# A nanobody against EthD from Caballeronia cordobensis

The target was the EthD protein of Caballeronia cordobensis.

Target sequence: MKATYVKRIGLLRRKAGMSDQEFLDHWLNVHAELGRKLPKLRRYAVNFVDRTRFPQFGWDGFSELWFDSEEDLIASYGSAEANELMADVPNFTTEIAPLVALEFPVVGI

Starting nanobody, numbered sequentially along the chain: QVQLVESGGGLVQAEGSLRLSCLVSGDVLGFTSMGWYRQAPGKQREFVARILINGDLEYADSVRGRFTISKDNSKKTLYLQMGSLQPEDTAVYYCRLNALFEYWGQGTQVTVSS

All structures and outcomes described here were computed, and none was confirmed by experiment.

## 1. F101L

The first mutant carried F101L in the nanobody's CDR3, where the phenylalanine ring lay against target residues E70 and I74 in a helix and V100 in a strand. Should F101L be adopted, the prediction ran, the target would be held far more weakly.

L101 reached only the target's V100, and several contacts shifted in CDR1 and CDR2. Leucine is hydrophobic too, but it probably lacked the breadth to span helix and strand as the ring had. The starting design remained the running best.

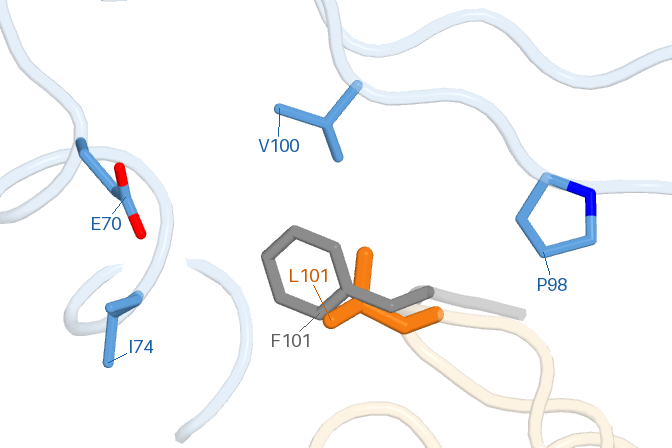
F101L is shown with the old side chain in gray, the new one in orange, and target residues E70, I74, P98 and V100 in blue. Only one of the repeated predictions is pictured each time, with dashes for its possible hydrogen bonds; a bond that most other predictions lack is treated as absent in the text.

## 2. F31L

F31L altered a CDR1 residue that only grazed the target's M86. Its predicted consequence was weakened binding.

L31 grazed M86 just as lightly, but the nanobody's T32 lost touch with target I96, and its I53 with target V89. The ring may have supported the neighboring loops, although its own contacts did not explain the loss. Phenylalanine stayed.

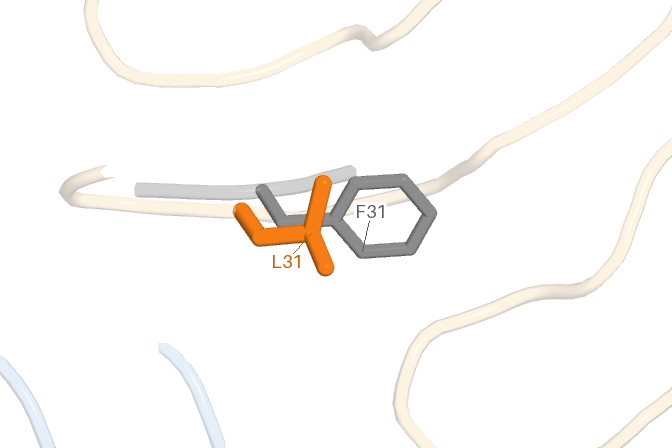
F31L is shown with no target residue near enough to be drawn.

## 3. I53Y and L100N

This mutant combined I53Y in CDR2 with L100N in CDR3. I53 had rested on the target's V89 and P90, and L100 on its L73, I74 and Y77. Following these mutations, the target was expected to be bound far worse than by the running best.

The mutant could not be placed reliably on the target. Tyrosine may have been too bulky at 53, or the polar asparagine ill suited to the hydrophobic helix face at 100. The two effects could not be separated, and neither mutation was kept.

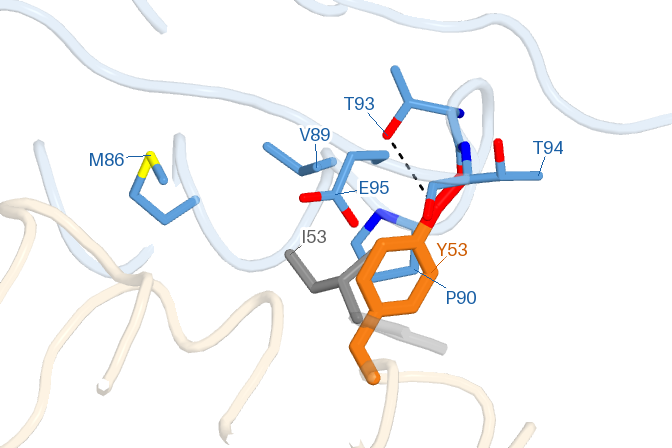
I53Y is shown with target residues M86, V89, P90, T93, T94 and E95.

## 4. F101P

F101P put proline in place of the CDR3 ring that touched target E70, I74 and V100. The model suggested that this left affinity far lower than before.

No dependable binding arrangement emerged. Proline has little reach, lacks a backbone NH and restricts the chain, so it probably gave up the ring's packing and may also have distorted the loop. It was discarded.

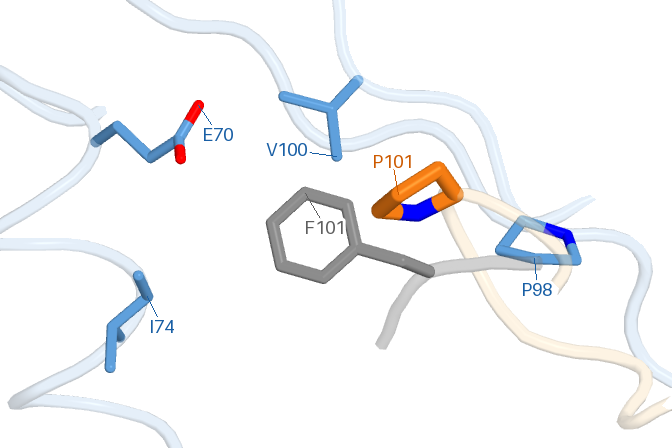
F101P is shown laid onto the earlier design's pose, with target residues E70, I74, P98 and V100.

## 5. L29V and F101P

Here L29V in CDR1 accompanied F101P. L29 had lain along the target's I74, Y77 and G78, on the helix that F101 also touched at E70 and I74. Were the pair adopted, the target was predicted to be held much more weakly.

The position of the nanobody was again uncertain. Since F101P had done as much alone, the mutant said little about valine at 29, except that it provided no rescue. Both mutations were dropped.

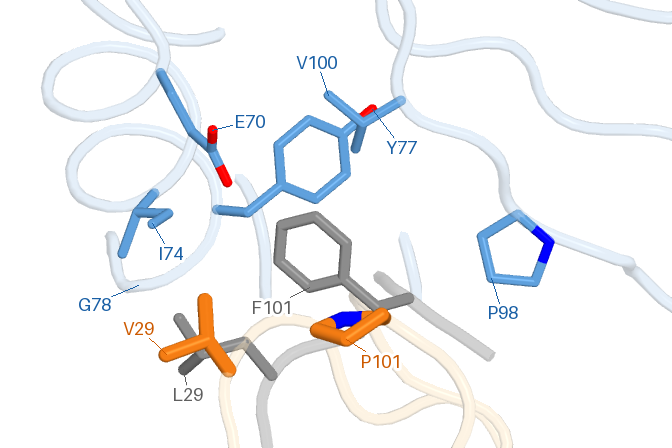
L29V and F101P are shown with target residues E70, I74, Y77, G78, P98 and V100.

## 6. L29N and A99G

L29N changed the leucine on target I74, Y77 and G78, while A99G changed a CDR3 alanine that brushed target R8 and P98. The computed consequence was weaker binding.

N29 made a hydrogen bond to the backbone of I74 and still touched Y77, and G99 remained at the fringe of the interface. The new bond may not have repaid the lost packing, or glycine may have loosened CDR3. Neither mutation could be blamed alone, and the running best stood.

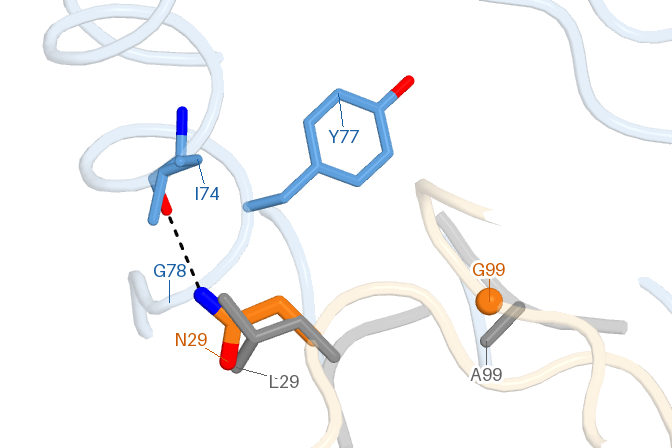
The L29N and A99G mutant is shown with target residues I74, Y77 and G78.

## 7. L29I

L29I exchanged the leucine on target I74, Y77 and G78 for its isomer. Following this mutation, the modelled target was bound worse than by the running best.

I29 kept only Y77, and the nanobody's L52 also came away from target T94. Isoleucine branches closer to the backbone than leucine, which probably kept it from covering the same stretch of helix despite equal size and similar hydrophobicity. Leucine was retained.

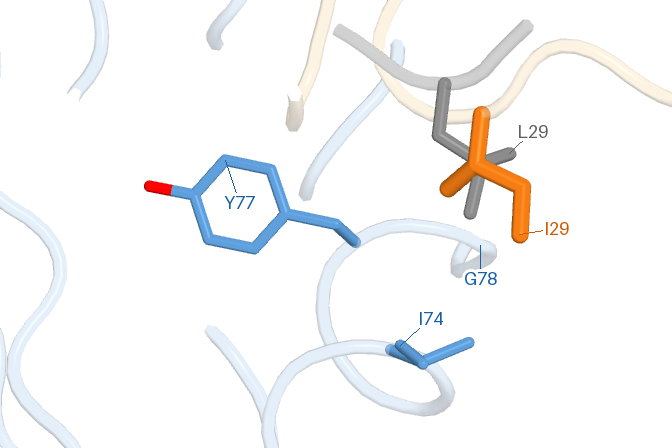
L29I is shown with target residues I74, Y77 and G78.

## 8. F31Y and L100E

F31Y added a hydroxyl to the ring at the edge of target M86, and L100E replaced the leucine nestled against target L73, I74 and Y77. According to the model, the pair left affinity far lower than before.

The complex could not be modelled with confidence. Burying a carboxylate against hydrophobic side chains is costly, which made L100E the likelier cause, though it was not tested apart from F31Y. Neither was carried forward.

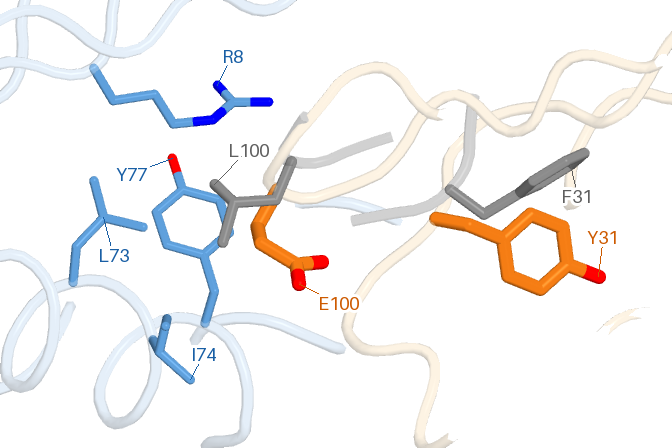
The F31Y and L100E mutant is shown with target residues R8, L73, I74 and Y77.

## 9. T32S and R50K

This mutant joined T32S in CDR1 to R50K in CDR2. T32 had touched the target's I96, and R50 had sat close to the similarly charged R13 of the target. Should both be adopted, the target was expected to be held more tightly.

S32 stayed against I96 and added a hydrogen bond to its backbone. K50 was still near R13 but formed a salt bridge with target E95, against which the nanobody's L52 now also settled. The smaller serine may have approached the strand more easily, and the salt bridge may have offset the repulsion from R13. The credit could not be divided, and both mutations entered the new running best.

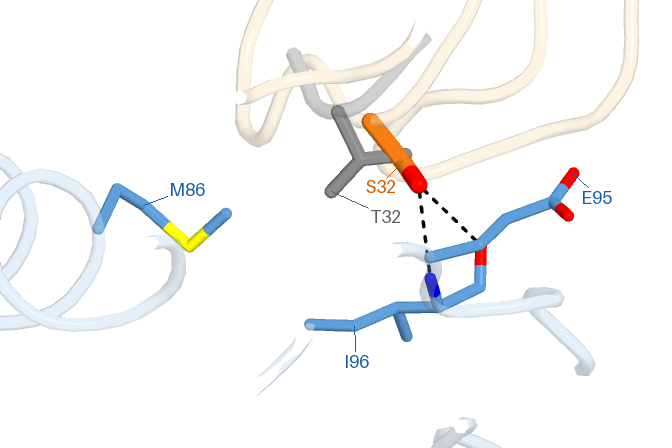
T32S is shown with target residues M86, E95 and I96.

## 10. F101I

F101I was made in this new background, where the ring still touched target E70, I74 and V100. The predicted consequence was greatly weakened binding.

Like leucine before it, I101 held only the target's V100. The nanobody's I53 gained a contact with target M86, but L29 lost target G78 and S32 lost its hold on target I96. A smaller aliphatic side chain again seemed unable to bridge helix and strand, and F101 was kept.

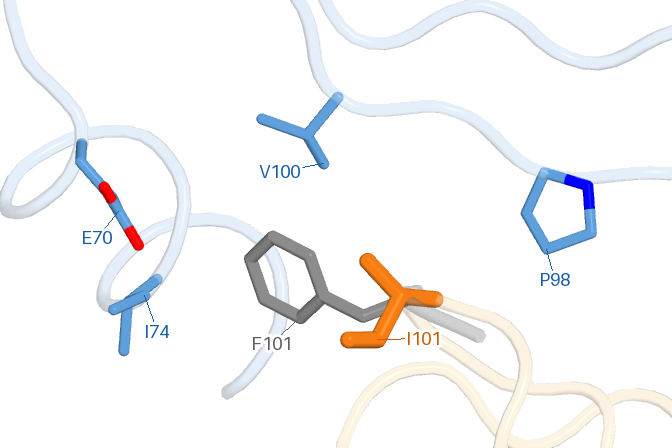
F101I is shown with target residues E70, I74, P98 and V100.

## 11. N98E and F101R

N98E and F101R placed two charges in CDR3. In the running best, the nanobody's N98 lay against the target's P98, and F101 against E70, I74 and V100. Following these mutations, binding was predicted to be far worse than that of the running best.

The model found no convincing placement. Arginine might in principle have paired with target E70, but it was probably a poor substitute for the ring beside I74 and V100. Glutamate at 98 may also have been repelled by target E95. The pair was rejected with its effects unresolved.

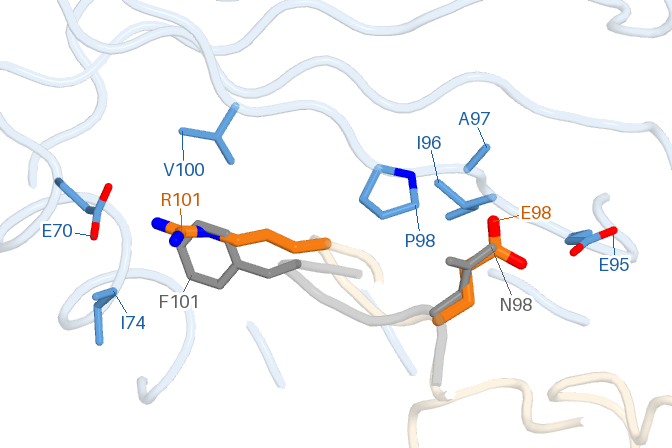
F101R and N98E are shown laid onto the earlier design's pose, with target residues E70, I74, E95, I96, A97, P98 and V100.

## 12. L29F

L29F put an aromatic ring where leucine met target I74, Y77 and G78. The model suggested that the mutation left affinity much lower than before.

F29 made no consistent contact with the target. Loss of this foothold on the helix plausibly accounted for the drop, but the contacts did not reveal why the ring failed to settle there. The running best was unchanged.

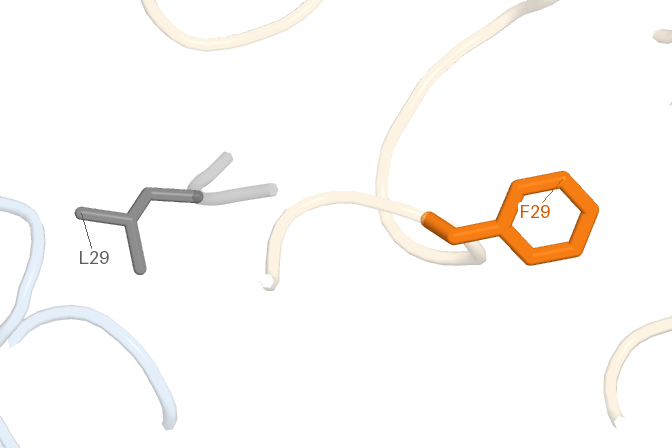
L29F is shown with the old binder laid onto the new pose and no target residue near enough to be drawn.

## 13. L29Y

L29Y replaced the same leucine, on target I74, Y77 and G78, with tyrosine. Were it adopted, the target would be held about equally tightly, by the model's estimate.

Y29 preserved the contacts with I74, Y77 and G78, so size alone could not explain the result with phenylalanine. The hydroxyl may have favored a different ring orientation, but no hydrogen bond appeared to support that idea. What seemed to matter was coverage of this stretch of helix. With no gain, leucine stayed.

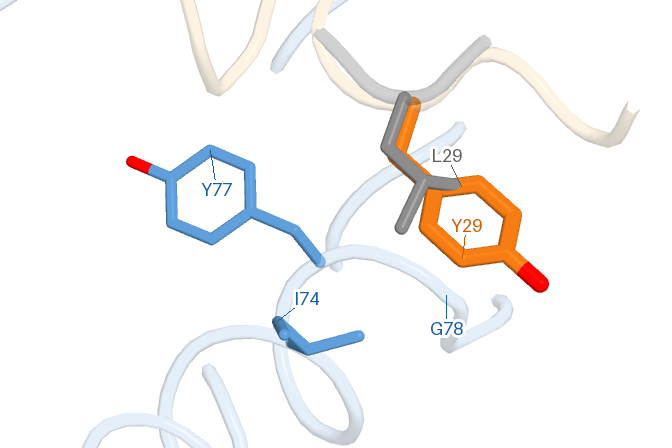
L29Y is shown with target residues I74, Y77 and G78.

## 14. K50R and N98G

K50R restored arginine where lysine paired with target E95 near R13, and N98G removed the side chain that touched target P98. The expected consequence was severely weakened binding.

No well-defined complex was obtained. Arginine at 50 had been compatible with a defined interface in the starting design, so suspicion fell on glycine, which could have made CDR3 too flexible. Loss of the lysine's salt bridge may also have contributed. Both mutations were set aside.

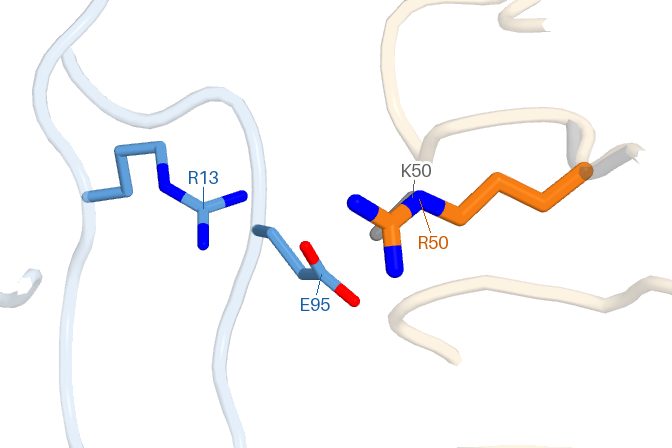
K50R is shown laid onto the earlier design's pose, with target residues R13 and E95.

## 15. I53P

I53P changed the CDR2 isoleucine, which in the running best lay against target V89 and T94. Following I53P, the target was predicted to be bound far worse than by the running best.

P53 touched only target P90. The nanobody's S33 lost its hydrogen bond to target E95, and L52 lost contact with the same residue. Proline probably reshaped CDR2 and disturbed its fit along the strand, so isoleucine was retained.

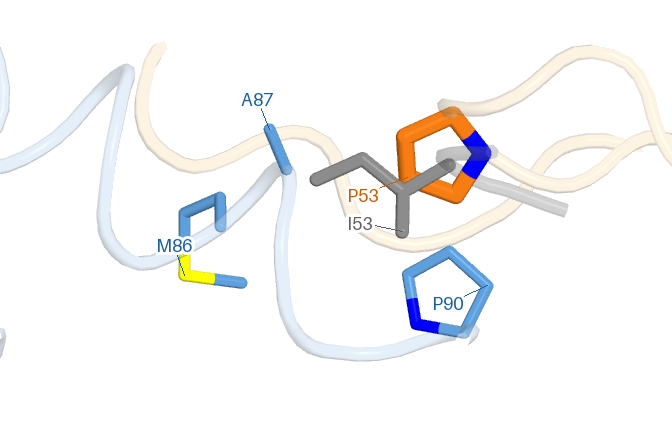
I53P is shown with the old binder laid onto the new pose, beside target residues M86, A87 and P90.

## 16. S33Q

S33Q lengthened a CDR1 residue that was hydrogen-bonded to target E95. The model suggested that this left affinity higher than before.

Q33 lay against target I96 and bonded to its backbone, taking over the contacts that S32 now gave up. The nanobody's L29 lost target G78, but F31 came to rest on target M86, V89 and P90. The longer side chain probably reached the strand in a way that let CDR1 reseat and put its ring to use. This mutant became the running best.

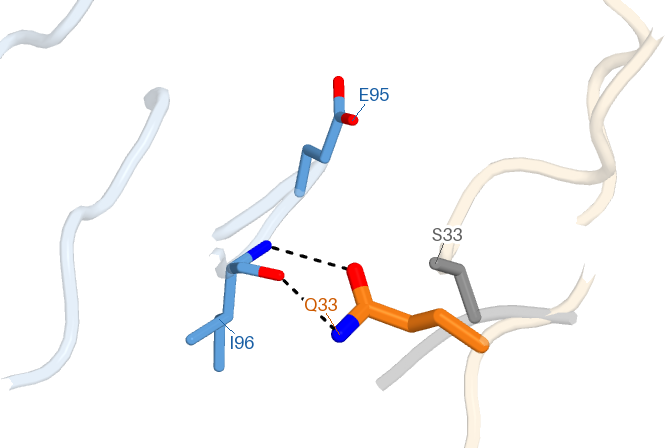
S33Q is shown with target residues E95 and I96.

## The final design

The best design overall carried T32S, S33Q and R50K. It was predicted to bind better than the starting nanobody, through a confidently modelled interface.

Final sequence: QVQLVESGGGLVQAEGSLRLSCLVSGDVLGFSQMGWYRQAPGKQREFVAKILINGDLEYADSVRGRFTISKDNSKKTLYLQMGSLQPEDTAVYYCRLNALFEYWGQGTQVTVSS

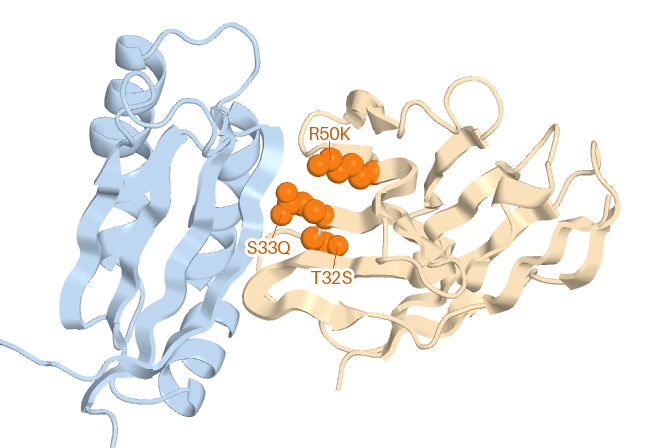
The final complex is shown with the target in pale blue, the nanobody in pale orange, and the side chains that differ from the start as orange spheres.

## What the target wanted from a binder

The predictions favored hydrophobic cover for the target helix bearing L73, I74 and Y77. Nanobody F101 bridged that helix and target V100, and no replacement tried came close to it. L100 lay on the same helix, and both mutants that made it polar fared badly, though each carried a second mutation. Position 29 accepted leucine or tyrosine, but not isoleucine or phenylalanine.

At the patch around target V89 and P90, the predictions favored phenylalanine at 31 and isoleucine at 53. In the final design, I53 also ran along target residues T93 to I96 and made a backbone hydrogen bond with T94. The neighboring strand suited polar partners: glutamine at 33 for the backbone of I96, and lysine at 50, introduced together with S32, for E95. N98 stayed against target P98 and was never replaced on its own.

The predictions disfavored proline at 53 or 101, smaller aliphatic residues in place of the rings at 31 and 101, and, less certainly, new charges or glycine at the CDR3 positions tried.